The target is a dehydratase from Hyphomicrobiales.

Target sequence: MGLTYEEFAPGAVHEMPGRVVTEADISAFAELTGDYNPLHVDAAYAAACGYGSIITHGPMIVGIAFGLASPLLNGTVIGLLDIAWSFKRAVWPGDTVSARVAVRDKRPSRQADRGVVELALEIFNQRREVVQTATAKVLVRRQHSQGLG

Starting binder sequence: SVVDDRADRLLALVRDEEYADVVIDYRLERDDDAFELTVRIRADSAAGRRLPVALMDLPSILAAFADAGLTVTVRITFHDDGTVTVRVRYSS

Modelled complex:
Amino acid sequence: MGLTYEEFAPGAVHEMPGRVVTEADISAFAELTGDYNPLHVDAAYAAACGYGSIITHGPMIVGIAFGLASPLLNGTVIGLLDIAWSFKRAVWPGDTVSARVAVRDKRPSRQADRGVVELALEIFNQRREVVQTATAKVLVRRQHSQGLG
Amino acid sequence: SVVDDRADRLLALVRDEEYADVVIDYRLERDDDAFELTVRIRADSAAGRRLPVALMDLPSILAAFADAGLTVTVRITFHDDGTVTVRVRYSS
């Protein structure tokens, strides 16, 4: 079960374990989104551009980062209000990506059963290089609202 | 310039006929070293859901190619009315 609004503590840092990113992930994301940019699907093209082999979609890593953060969010997050991402380094199939989630701030919402939590994310590869950074504002259930259902 | 080239590529994407029915409006703000493109999108169709992904992926590709010191940030805001605002900021 994820954290309620009250359980998110500004200043807290949560280290999320990593997962390996695969060519199958890239293929699934391309099919889902229609994004068949040759950098993601054509190894010769990617090599000619200087990457050595295909690279992942930047947005796929965004989705994976939220998946890594799911222990904090599952069952208590009501919605995503806003995300901002900065892209720093390419990610290749075979890389392991992990995430650090810092609680930046929280504030009550207009509705008493929820609040807004601002998170800062750093996403790392297996060499501990930052590949992406982000901020996200999420709506989170308050403890008092959990008994209403 | 690099800034102008990047802005032109993003504008070409936003102006593509595929997205004509889903782009509500867009605004480009630019100076010598940076730009910010804001796009409002009706995200209730397949094309409207694909465009934010493309607007995030193209800048990430360009940043991965870029020399050290280039910054690309994408912000997505989800609205209650089913629209999405995407802001792409690029600086050299």
């Amino acid at each position: 079960m994820g954290l309620t609004y009250e359980e998110f503590a500004p200043g807290a840092v949560h280290e999320m374990p990593g997962r390996v990113v695969t060519e199958a992930d890239i293929s699934a994301f391309a099919e889902l989104t229609g994004d068949y940019n040759p950098l993601h699907v054509d190894a010769a093209y990617a090599a000619a551009c200087g990457y050595g082999s295909i690279i992942t979609h930047g947005p796929m890593i965004v989705g994976i980062a939220f998946g890594l953060a799911s222990p904090l969010l599952n069952g208590t997050v009501i919605g995503l209000l806003d995300i901002a991402w900065s892209f720093k380094r390419a990610v290749w199939p075979g890389d392991t990506v992990s995430a650090r989630v810092a609680v930046r701030d929280k504030r009550p919402s207009r509705q008493a059963d929820r609040g807004v939590v601002e998170l800062a994310l750093e996403i790392f590869n297996q060499r501990r290089e930052v590949v992406q950074t982000a901020t996200a504002k999420v709506l989170v259930r308050r403890q008092h609202s959990q008994g209403l259902g | 310039s690099v800034v102008d080239d990047r802005a032109d590529r993003l504008l070409a994407l936003v102006r593509d006929e595929e997205y004509a029915d889903v782009v509500i409006d867009y605004r480009l703000e630019r100076d010598d070293d940076a730009f910010e493109l804001t796009v409002r999108i009706r995200a209730d169709s397949a094309a409207g859901r694909r465009l934010p992904v493309a607007l995030m992926d193209l800048p990430s590709i360009l940043a991965a190619f870029a020399d050290a010191g280039l910054t690309v940030t994408v912000r997505i805001t989800f609205h209650d009315d089913g629209t999405v605002t995407v802001r792409v900021r690029y600086s050299s």

All structures and binding outcomes described here are computed predictions, and none has been tested by experiment.

## Mutant 1: A64L

A64, in the binder's second helix, rests against target residues Y51 and A90. Replacing it with leucine is predicted to strengthen binding, and this mutant becomes the template, the design on which further mutations are made. L64 keeps both contacts and also reaches the target's R89, probably because the longer hydrophobic side chain fills space that alanine leaves empty.

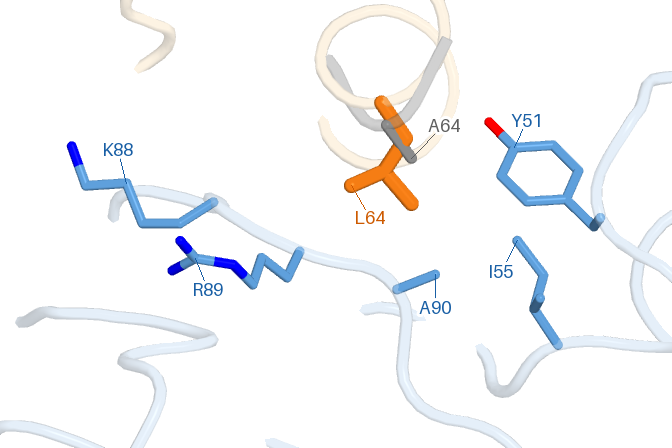
A64L is shown with the old side chain in gray, the new one in orange, and target residues Y51, I55, K88, R89 and A90 in blue. The close-ups each come from a single predicted structure, whose polar contacts are dashed; the text counts only contacts that most of the models share.

## Mutant 2: T73W

In the binder's third strand, T73 forms a hydrogen bond with the target's S86. Tryptophan here is disfavored by the calculation, so the template stays. W73 trades that bond for contact with the target's A84, and packing shifts elsewhere: binder M56 leaves target V62 and F87 for W85. The bulky ring may disturb how the binder sits.

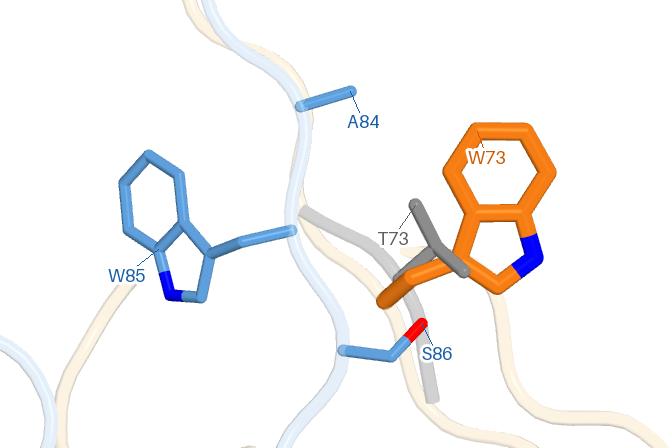
T73W is shown beside target residues A84, W85 and S86.

## Mutant 3: V72K

Lysine replaces V72, a strand residue with a backbone hydrogen bond to the target's S86. The mutant is predicted to bind more weakly and is set aside. K72 lacks that bond and only grazes target W85, S86 and F87. A flexible, charged side chain may support the strand less well than β-branched valine.

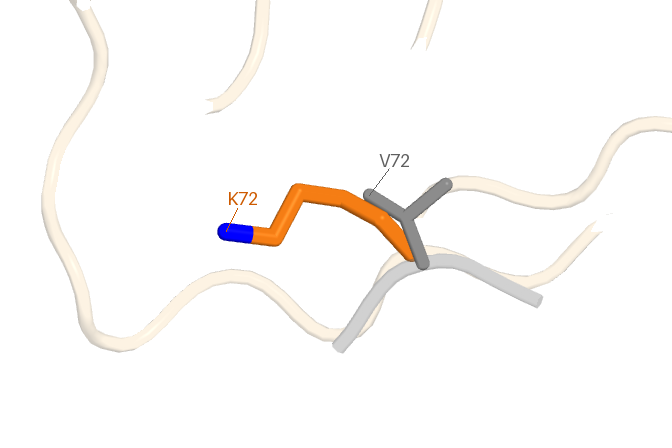
V72K is shown, with no target residue near enough to be drawn.

## Mutant 4: I76A

The binder's I76 lies against the target's I83, and their backbones are hydrogen bonded. Trimming it to alanine is predicted to be harmful, so isoleucine stays. The backbone bond survives, but the packing against I83 disappears, and binder M56 and L64 also lose contacts. The hydrophobic side chain seems to add something that strand pairing alone cannot.

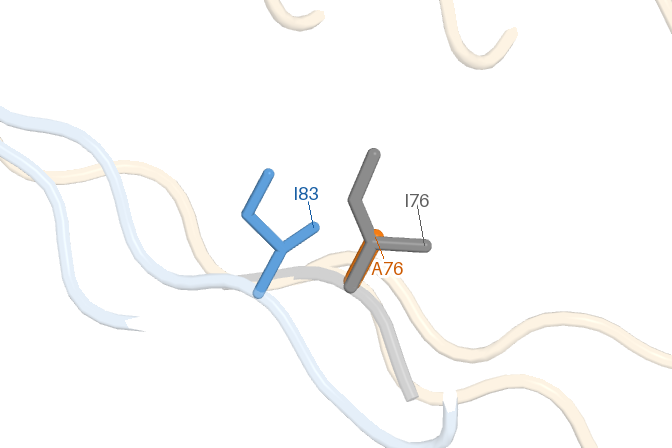
I76A is shown next to target residue I83.

## Mutant 5: L64V/V72L

In the template, L64 touches target Y51, R89 and A90, while V72 has its backbone bond to target S86. The double mutation is predicted to weaken binding and is dropped. V64 no longer reaches R89 and L72 loses the bond, although binder A63 gains contact with target F87. Either loss could matter, and this mutant cannot separate them.

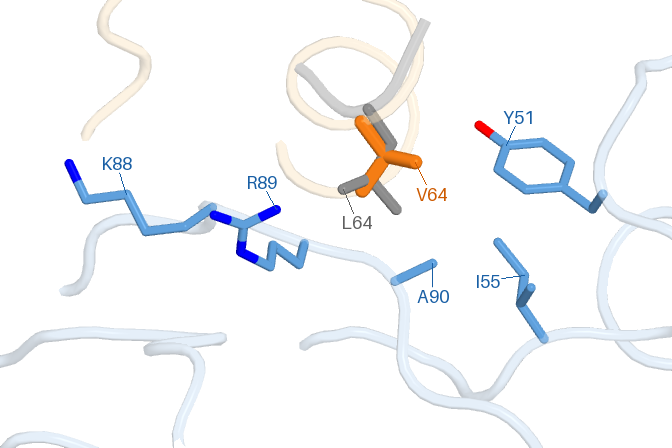
L64V is shown among target residues Y51, I55, K88, R89 and A90.

## Mutant 6: V72R

Arginine now takes the place of V72, the backbone partner of the target's S86. This is predicted to be damaging, and valine remains. R72 loses the bond and only skims target W85, S86 and F87. Lysine, leucine and arginine all give up this bond, which suggests that valine's compact, branched shape matters beyond its lack of charge.

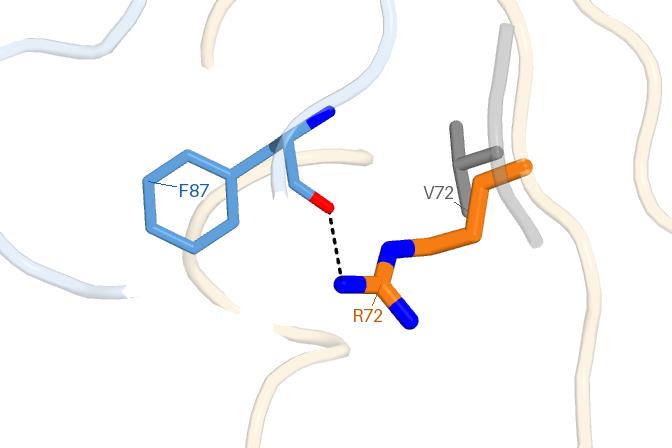
V72R is shown near target residue F87.

## Mutant 7: E18R

E18 lies in a binder loop and makes no lasting contact with the target. Reversing its charge is favored by the calculation, and E18R joins the template. R18 has no consistent target partner either, so the contacts do not explain the gain. Longer-range electrostatics is one possibility.

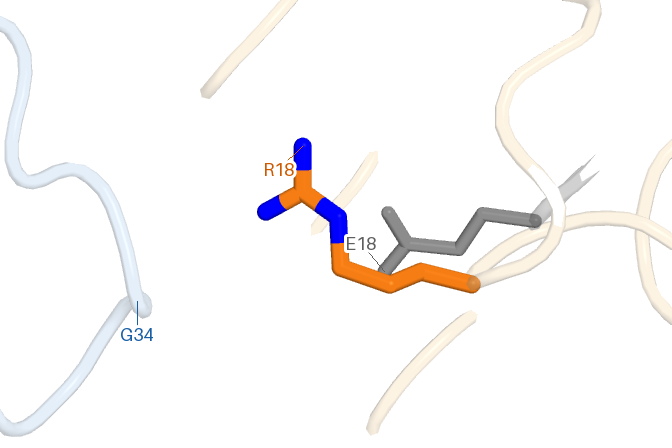
E18R is shown with target residue G34.

## Mutant 8: A63S

A63, in the binder's second helix, only brushes the target's F87. Serine is predicted to be tolerated, with no clear gain, and is not carried forward. Its hydroxyl forms a hydrogen bond to the F87 backbone, but the cost of taking a polar group out of water may cancel the benefit.

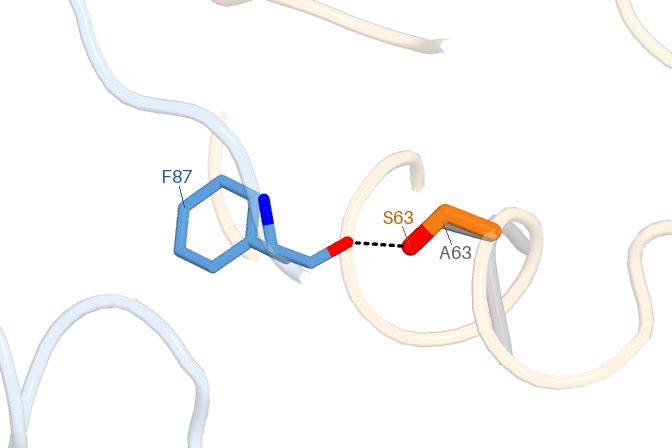
A63S is shown beside target residue F87.

## Mutant 9: T73V

This mutation swaps a hydroxyl for a methyl at T73, which is hydrogen bonded to the target's S86. The mutant is predicted to bind more tightly and becomes the template. V73 loses the bond and makes only glancing contact with target A84, W85 and S86. Valine may instead steady the binder's strand, without the bulk that tryptophan brings.

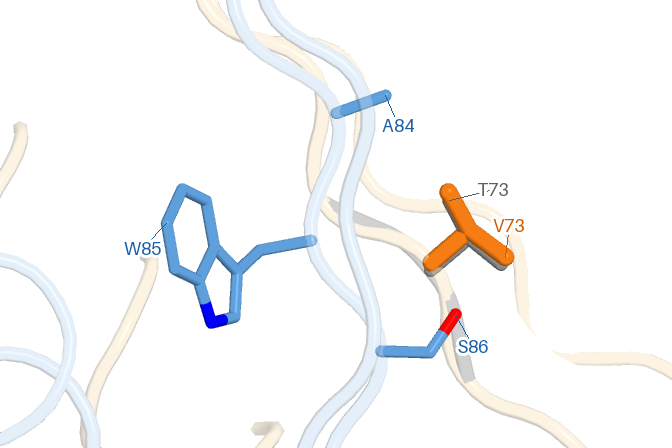
T73V is shown alongside target residues A84, W85 and S86.

## Mutant 10: A63S

With V73 in place, serine again replaces A63, which still makes only faint contact with the target's F87. The mutation is predicted to be harmless but no real help, so alanine stays. The hydrogen bond to the F87 backbone reappears, apparently again returning about as much as it costs.

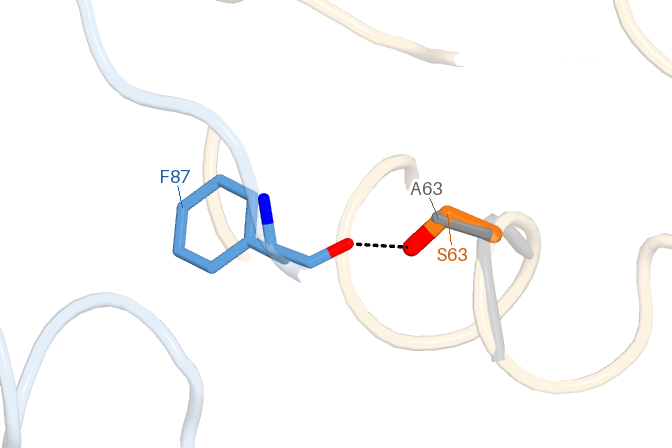
A63S is shown with target residue F87.

## Mutant 11: F65W

F65, in the binder's second helix, leans on the target's Y51. Tryptophan leaves predicted binding about the same and is not adopted. W65 meets the same tyrosine, so the larger ring appears to find nothing more to use.

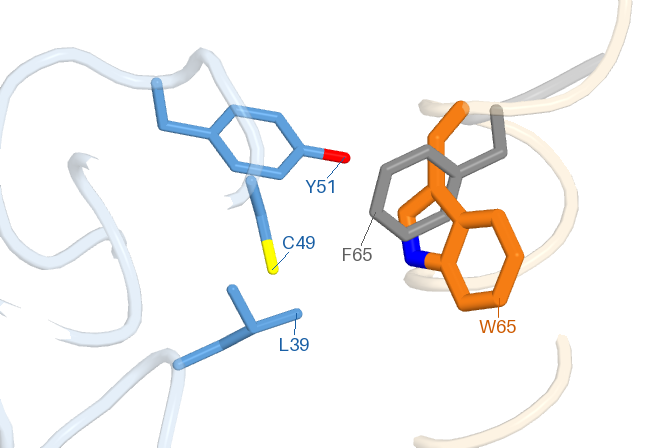
F65W is shown near target residues L39, C49 and Y51.

## Mutant 12: R9E/V73T

R9, in the binder's first helix, has no regular target contact, and V73 lightly touches target A84, W85 and S86. The calculation disfavors this pair of mutations, and the template is unchanged. E9 finds no target partner, while T73 restores the bond to S86. Mutant 9 suggests that the return to threonine contributes to the loss, but the effect of R9E alone is unknown.

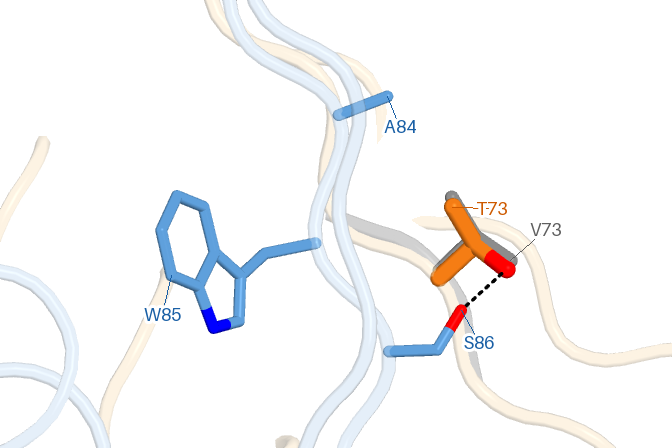
V73T is shown beside target residues A84, W85 and S86.

## Mutant 13: I76N

Asparagine replaces I76, which meets the target's I83 through both packing and a backbone bond. The mutation is predicted to be severely damaging and is discarded. N76 keeps the bond but loses the packing, binder M56 shifts from target V62 and F87 to W85, and binder I61 loses target H40. Alanine also removes the packing, so the larger penalty here may come from placing a polar amide in hydrophobic surroundings.

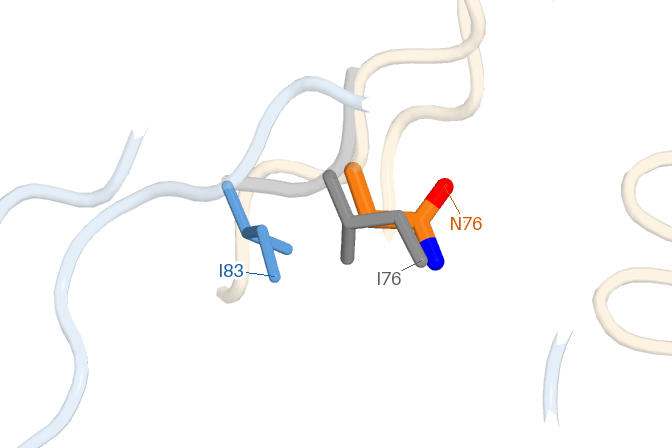
I76N is shown next to target residue I83.

## Mutant 14: P59G/F65G

Both mutations lie in the binder's second helix, where P59 has no persistent target contact and F65 rests on target Y51. Together they are predicted to be advantageous, and both enter the template. G59 gains no target partner and G65 hardly reaches Y51, while binder V74 gains contact with target F87 and binder I61 loses target H40. Removing a rigid proline or a bulky ring may let the helix settle differently, but neither mutation can be credited alone.

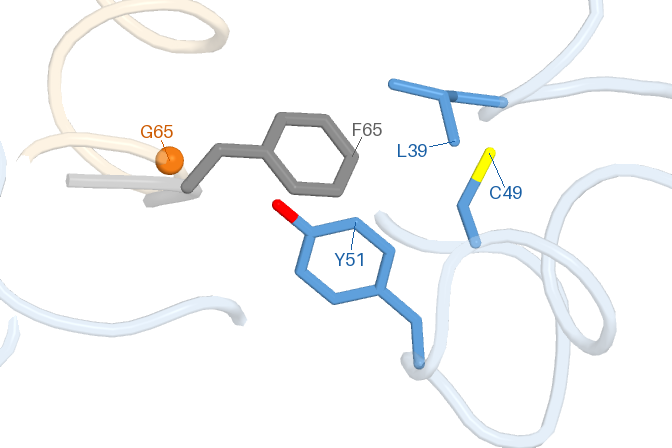
F65G is shown with target residues L39, C49 and Y51.

## Mutant 15: A20K/A63S

A20 sits in a binder loop without sustained target contact, and A63 now lies against the target's F87. The pair is predicted to be tolerated but brings no clear improvement, so neither is kept. K20 finds no partner, and S63 bonds to the F87 backbone in what again looks like an even trade.

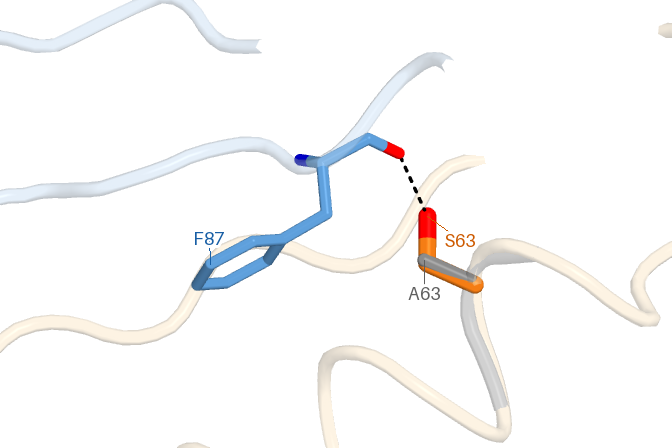
A63S is shown near target residue F87.

## The final design

The best design is mutant 14, which carries E18R/P59G/A64L/F65G/T73V. It is predicted to bind far more tightly than the starting binder, and its interface is modelled with confidence.

Final binder sequence: SVVDDRADRLLALVRDERYADVVIDYRLERDDDAFELTVRIRADSAAGRRLPVALMDLGSILALGADAGLTVVVRITFHDDGTVTVRVRYSS

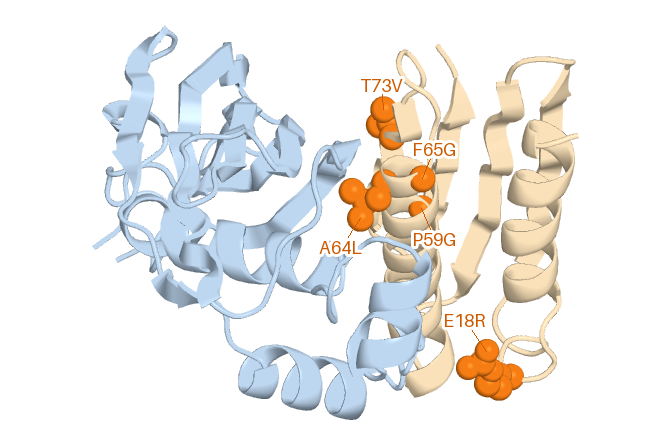
The final complex is shown with the target in pale blue, the binder in pale orange, and side chains that differ from the start as orange spheres.

## What the target wants from a binder

The predictions favor a binder strand that pairs with the target's own. Binder V74, I76 and F78 form backbone bonds with target W85, I83 and L81, while binder R75 and T77 engage target D82 through a salt bridge and a hydrogen bond. Along this strand, the calculation prefers hydrophobic isoleucine at 76 and compact valine at 72 and 73.

The binder's second helix supplies a mostly hydrophobic face. Its V53 and M56 meet target P59, its M56, S60 and A63 meet target F87, and its I61 meets target L39. Binder R50 adds hydrogen bonds to the backbone of target L32 and T33, and binder D57 to target H40 and G58. Of these positions only 63 is varied, and it accepts alanine or serine. At binder position 64, the predictions favor leucine, long enough to span target Y51, R89 and A90. They also favor arginine at 18 and glycines at 59 and 65 together, though the contacts give no clear reason.

The predictions argue against a small or, above all, polar residue at 76, long charged side chains at 72, and tryptophan at 73. An extra hydrogen bond at 63 or 73 brings no predicted gain.